User: The target is a DUF7674 family protein from Paenibacillus.

Target sequence: MIQKEQVMDMIIKACLSYKNRYSIYLKDNYEVGEERLLYVDITDFIDHMFERYQKRCIEELDKVFDCIEELHLNGDDYVKEWATIGFLEIFRTNYYERILSLMNLIFI

Starting minibinder: MNKEKLRVFFKYAFLDLRLMLSSLKEKGIKNKELKKEIIEQIKIMRKLIKELEISKEEFEKLVKKLKKLIKEYEKEREKWKKSQ

The two are predicted to dock like this:
Amino acid sequence: MIQKEQVMDMIIKACLSYKNRYSIYLKDNYEVGEERLLYVDITDFIDHMFERYQKRCIEELDKVFDCIEELHLNGDDYVKEWATIGFLEIFRTNYYERILSLMNLIFI
Amino acid sequence: MNKEKLRVFFKYAFLDLRLMLSSLKEKGIKNKELKKEIIEQIKIMRKLIKELEISKEEFEKLVKKLKKLIKEYEKEREKWKKSQ
């Protein structure tokens, strides 16, 4: 089963463009050996995803959604809950609130 | 029409619906009508992902339907959480 410590490596594999930003995020927000707070960390990644979506650099987002599905299917209890309550609910809040802006990006 | 952005939206909606359905089943939530509506919407999303064509008016209707299902799901999840 996929464990908490493997999650961000899998996300980086799906969304390589986040790798450098993630390294900076970790340096700014954690000390060596400190426990990761994935429910906090995901906000920075979701911000990155929306930046990619707005800039039409969106090829990786498809792979990210496949990764989230794999985390839900093959994760332990923590990882399964993180995929639904953590990722999808936070992404949903950011995404549906801005749907009019997204319509302009799709239909223009 | 930007088909790449449309695919991302459709794929996200498809995933979101499937995980909501999985959650309802795992938690033993009995709302059969909500599950049925989610299943039907999942079938619609699969077709939309394959075709990647939608009018602006149909897209607006889709978003409204998804928001309605999400609201109903959130109500069921909150009821489940309180019963724990």

Reply: All structures and binding effects here are computational predictions, with no experimental measurements behind them.

User: What do N2H, R7V and L66R do together in the first step?

Reply: The combination is predicted to be beneficial and becomes the best design so far. In the binder's opening loop, Asn2 has a backbone hydrogen bond with target Ile106, whereas His2 only grazes Ile106 and Arg56. On helix 1, Val7 trades arginine's faint contact with target Asp62 for one with Ile58. On helix 3, Arg66 lies against target Tyr96 and hydrogen-bonds to it, where leucine hardly reaches. That bond may help, but no mutation can take the credit alone.

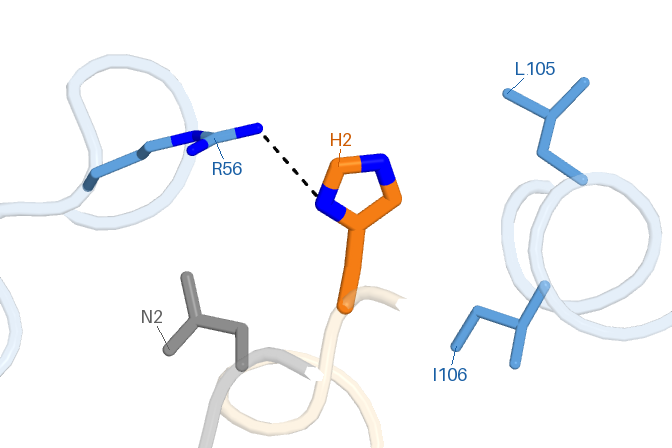
N2H beside target Arg56, Leu105 and Ile106, with the old side chain gray, the new one orange and target residues blue. The close-ups each come from a single predicted structure, whose polar contacts are dashed; the text goes by what most predictions agree on, which may be fewer bonds.

User: What about adding K5E, L15F and K81D?

Reply: This variant is predicted to bind worse, so it is dropped. On helix 1, Glu5 keeps lysine's contacts with target Tyr53 and Ile106 and adds Ile99, while Phe15 keeps leucine's contacts with target Phe65, Ile68 and Leu88 but loses Glu69. Binder position 81 makes no lasting contact either way. An acid among hydrophobic residues or an oversized ring could be responsible.

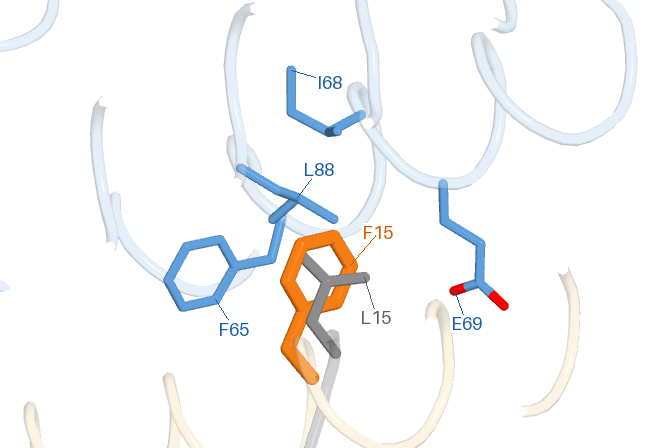
L15F with target Phe65, Ile68, Glu69 and Leu88.

User: And R18F on its own?

Reply: The predicted effect is strongly negative. Arg18, on binder helix 1, forms a salt bridge with target Glu69, and with phenylalanine the binder can no longer be placed reliably. A neutral ring cannot replace that charge pairing, which suggests the bridge is an important anchor.

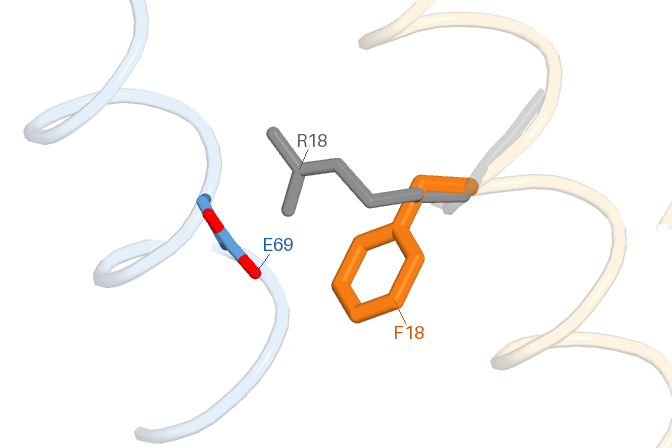
R18F near target Glu69, with the variant laid onto the earlier design's pose.

User: How does K56Y fare?

Reply: It is predicted to be deleterious. Lys56, on binder helix 3, rests against target Phe107, while tyrosine finds no consistent partner. The flexible lysine chain may follow that aromatic surface more easily than a rigid ring can, and lysine stays.

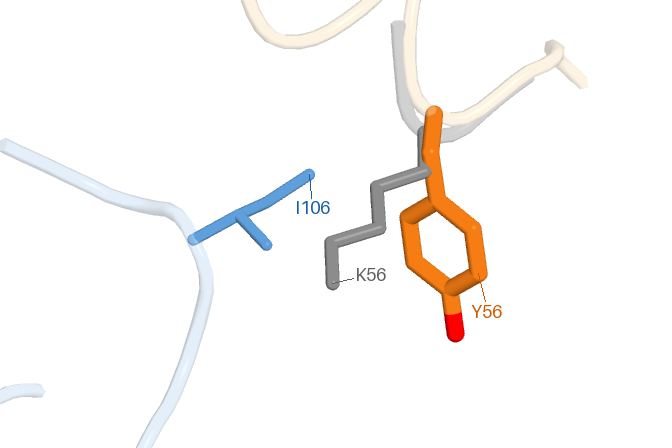
K56Y near target Ile106, with the old binder laid onto the new pose.

User: What happens with K11M?

Reply: The binder is predicted to bind worse. Its Lys11, on helix 1, lies along target Leu61 and Phe65 and forms a salt bridge with Asp62. Methionine keeps the first two contacts and reaches target Tyr53 and Phe91, but the bridge disappears, the pose shifts, and binder Val8 leaves target Tyr53 and Ile58. Lysine probably fits because it offers both a hydrocarbon stem and a charged tip.

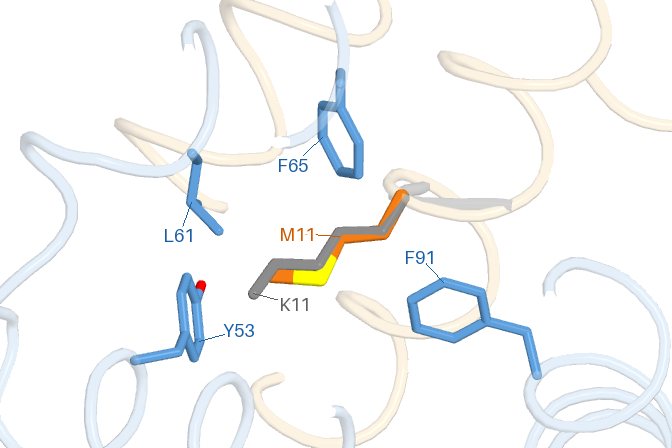
K11M with target Tyr53, Leu61, Phe65 and Phe91, the old binder laid onto the new pose.

User: Suppose H2E, K11N and K56Y come together.

Reply: They are predicted to be highly deleterious, leaving no trustworthy model of the complex. Asparagine cannot reproduce binder Lys11's salt bridge with target Asp62, K56Y is already unfavorable alone, and Glu2 replaces a histidine with only marginal contacts. How the damage divides among them is unclear.

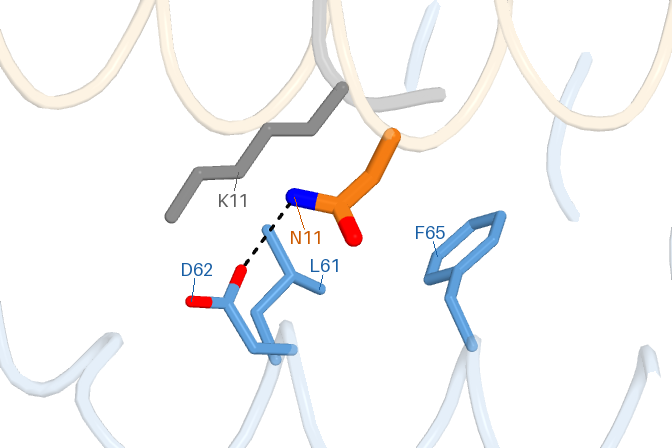
K11N with target Leu61, Asp62 and Phe65.

User: What does Y12W do?

Reply: Its predicted effect is negative. Tyr12, on binder helix 1, nestles among target Phe65, Leu88, Phe91, Arg92 and Tyr96 and hydrogen-bonds to the Leu88 backbone. Tryptophan loses Leu88 entirely, and binder Arg66 loses its hydrogen bond to target Tyr96. The pocket seems to suit tyrosine's size and hydroxyl group.

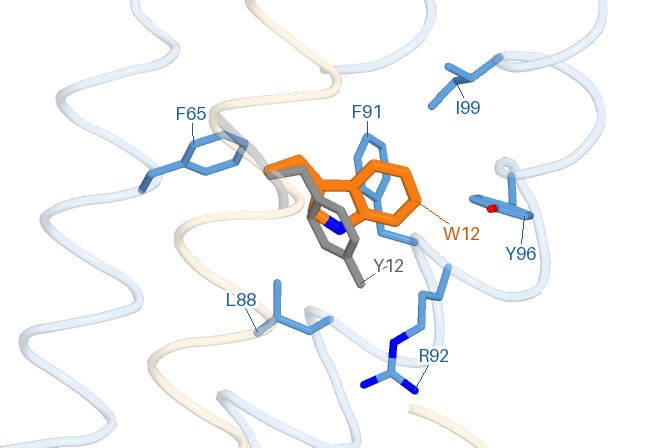
Y12W among target Phe65, Leu88, Phe91, Arg92, Tyr96 and Ile99.

User: And S55K?

Reply: Binding is predicted to be much worse, with no dependable pose. Ser55, in the binder loop before helix 3, only brushes target Phe107, so its contacts do not explain this. Serine often caps the start of a helix, and losing such a cap might disturb the binder's own shape.

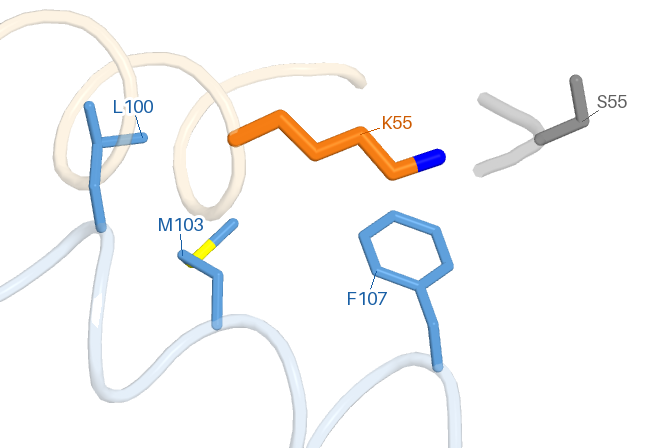
S55K near target Leu100, Met103 and Phe107, with the variant laid onto the earlier design's pose.

User: The next step is K81Y. What comes of it?

Reply: The predicted effect is positive, making this the best design so far. Lys81, near the end of binder helix 3, has no lasting target contact, whereas tyrosine hydrogen-bonds to target Glu81. Binder Glu74 also regains a salt bridge with target Arg92. The stiff ring plausibly holds its hydroxyl within reach of the acid, extending the interface.

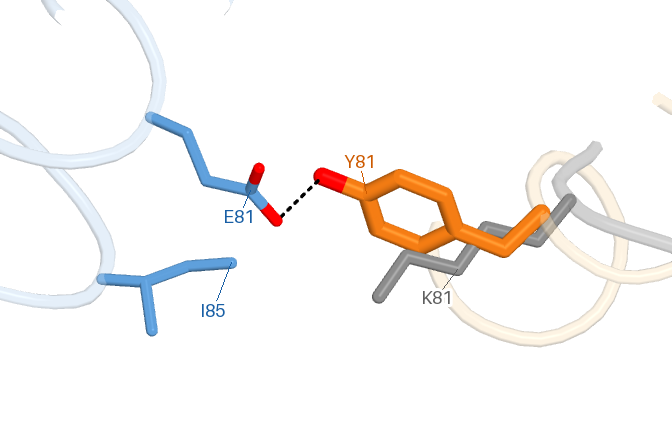
K81Y with target Glu81 and Ile85.

User: With Tyr81 in place, what about L19F?

Reply: This mutation is predicted to be strongly deleterious. Leu19, on binder helix 1, fits among target Glu69, His72, Thr84 and Leu88. Phenylalanine loses Glu69, and contacts change further along the helix, with binder Lys11 leaving target Leu61. The ring may be too bulky to sit here without displacing the helix.

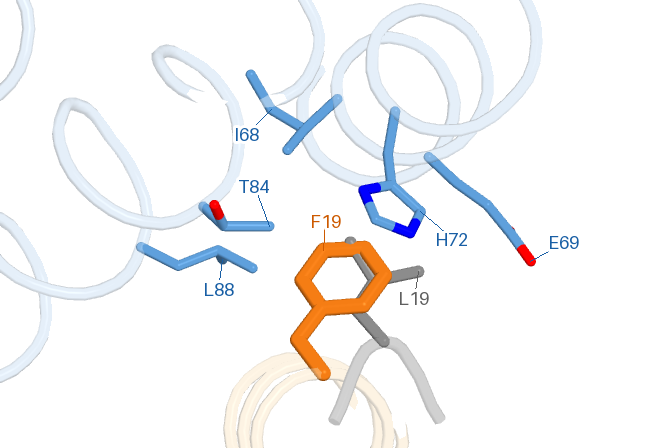
L19F with target Ile68, Glu69, His72, Thr84 and Leu88.

User: How do H2D and I70L fare as a pair?

Reply: The pair is predicted to bind better, and both mutations join the best design so far. Binder Asp2 keeps histidine's contact with target Ile106 and adds a salt bridge with Arg56. On helix 3, Leu70 lies against target Arg92 just as isoleucine does. The new charge pair is the more visible explanation, although neither mutation is tested alone.

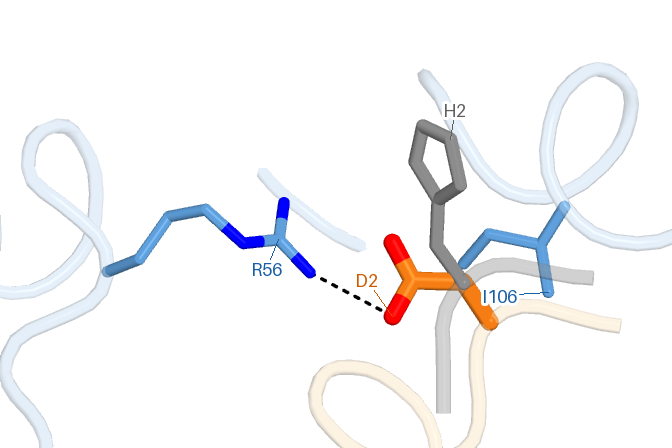
H2D with target Arg56 and Ile106.

User: What follows from V7K?

Reply: A large negative effect is predicted. Binder Val7 makes light contact with target Ile58, and lysine has no stable partner. Binder Lys11 also slips off target Leu61, and binder Leu19 off target Glu69. A small hydrophobic side chain may suit this edge better, though so slight a contact hardly explains the size of the loss.

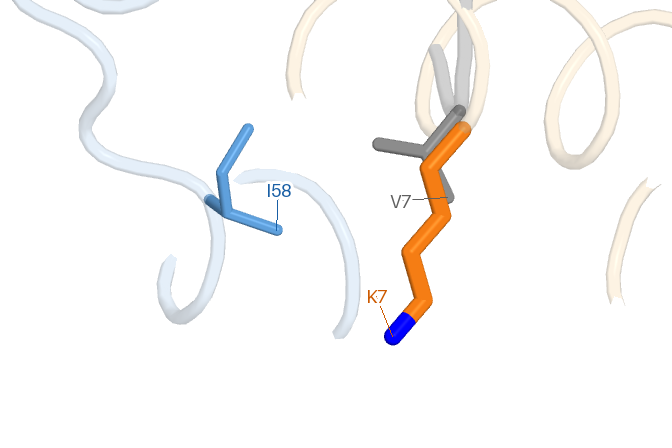
V7K beside target Ile58.

User: And L19F in the design that now carries Asp2 and Leu70?

Reply: Again it is predicted to bind far worse. Of leucine's target partners, Glu69, His72, Thr84 and Leu88, phenylalanine retains only Thr84, and binder Leu15 loses target Ile68. Seeing the loss in both backgrounds strengthens the inference that this site suits leucine's smaller, branched shape.

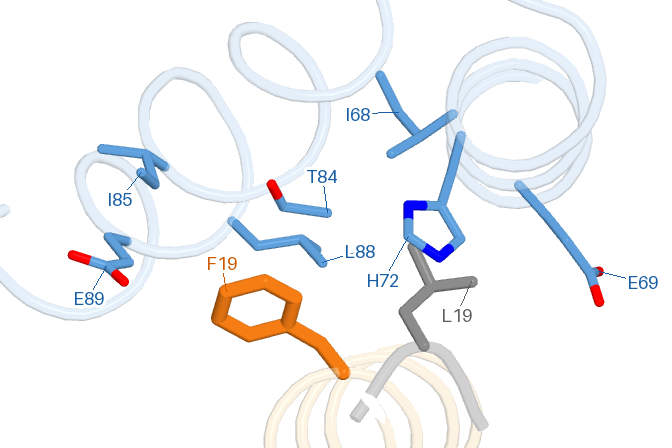
L19F with target Ile68, Glu69, His72, Thr84, Ile85, Leu88 and Glu89.

User: What about R18E, E26Q and R77K together?

Reply: The set is predicted to be severely deleterious, and no convincing pose emerges. Each mutation alters a salt bridge: binder Arg18 with target Glu69, binder Glu26 with target Lys80, and binder Arg77 with target Glu89. Lys77 keeps its charge, Gln26 is neutral, and Glu18 would face another acid. That reversal is a natural suspect given R18F, but this step cannot isolate it.

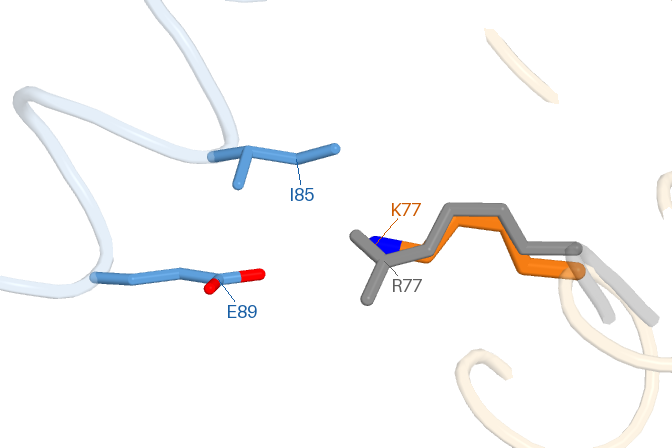
R77K with target Ile85 and Glu89.

User: What does F14Y change?

Reply: It is predicted to make binding much worse. Neither ring at this position on binder helix 1 has a regular target contact, and although binder Lys11 loses target Leu61, the contacts offer little explanation. The added hydroxyl might upset the binder's internal packing.

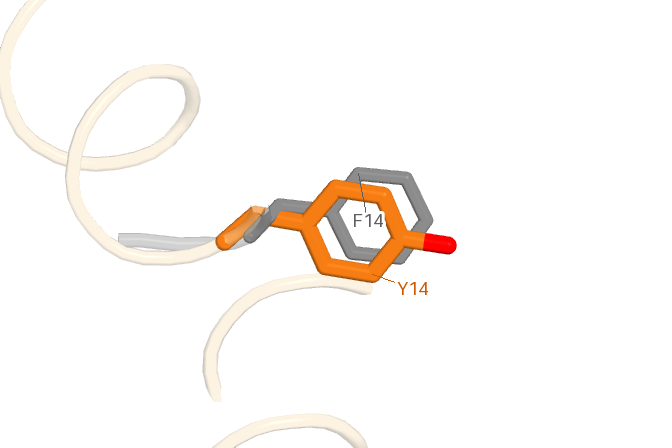
F14Y, with no target residue close enough to be drawn.

User: And D16L?

Reply: Here the predicted effect is sharply negative. Aspartate and leucine alike only skim target Leu88 from binder helix 1, so the extra hydrophobicity gains nothing locally. Farther away, binder Asp2 loses target Arg56 and Ile106. An indirect change in how the helix sits is possible, but the cause is uncertain.

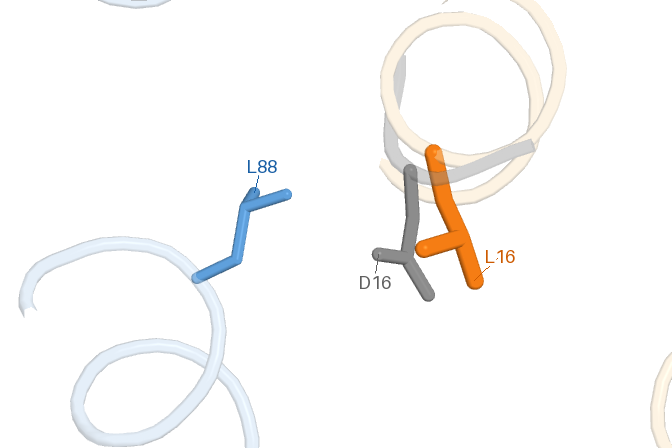
D16L beside target Leu88.

User: How does E4L turn out?

Reply: It is predicted to be beneficial and is kept. Glu4, at the start of binder helix 1, forms a salt bridge with target Arg56 and touches Ile58. Leucine gives up the bridge but lies against target Tyr53, Arg56 and Ile58, and binder Val8 gains target Ile99 while losing Leu61. With binder Asp2 already pairing with target Arg56, covering this hydrophobic patch may be worth more than a second acid.

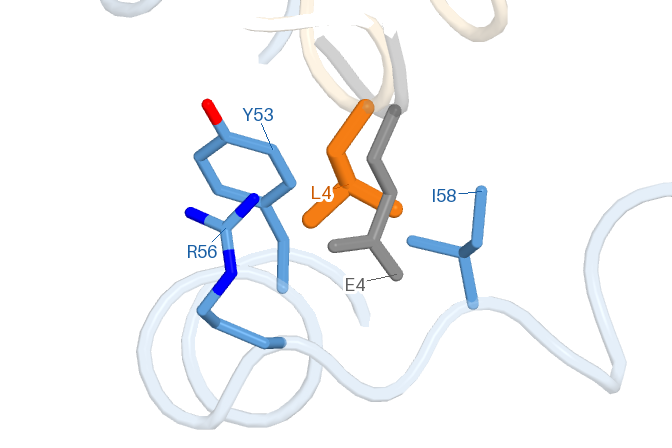
E4L with target Tyr53, Arg56 and Ile58.

User: Which design is best overall, and what does this target want from a binder?

Reply: The best carries N2D, E4L, R7V, L66R, I70L and K81Y. It is predicted to bind far better than the starting design, with a confidently modelled interface.

Final sequence: MDKLKLVVFFKYAFLDLRLMLSSLKEKGIKNKELKKEIIEQIKIMRKLIKELEISKEEFEKLVKKRKKLLKEYEKEREKWYKSQ

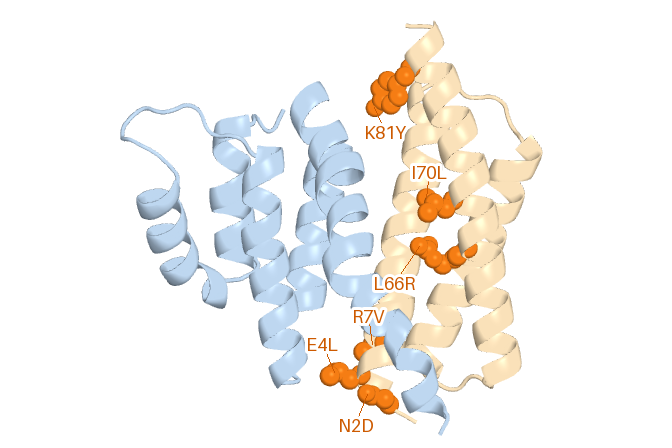
The whole final complex, with the target pale blue, the binder pale orange and side chains that differ from the start shown as orange spheres.

The predictions favor a helix 1 that lays well-fitted hydrophobic side chains along the target. Binder Leu4, Val7 and Val8 cover the patch around target Ile58, while binder Tyr12, Leu15 and Leu19 fill the surface around target Phe65, Leu88 and His72, with the tyrosine also hydrogen-bonding to the target backbone.

Around this core, they favor complementary charges, especially binder Lys11 against target Asp62 and binder Arg18 against target Glu69. Binder Asp2, Glu26 and Arg77 pair with target Arg56, Lys80 and Glu89, respectively, though their individual worth is untested. Helix 3 supports the interface with Lys56 against target Phe107 and Tyr81 hydrogen-bonded to target Glu81.

The predictions disfavor larger rings at binder positions 12 and 19, removing the positive charge at 11 or 18, lysine at 7 and tyrosine at 56. They also favor keeping binder Phe14, Asp16 and Ser55, where the tested replacements are computed to be costly despite little or no direct contact with the target.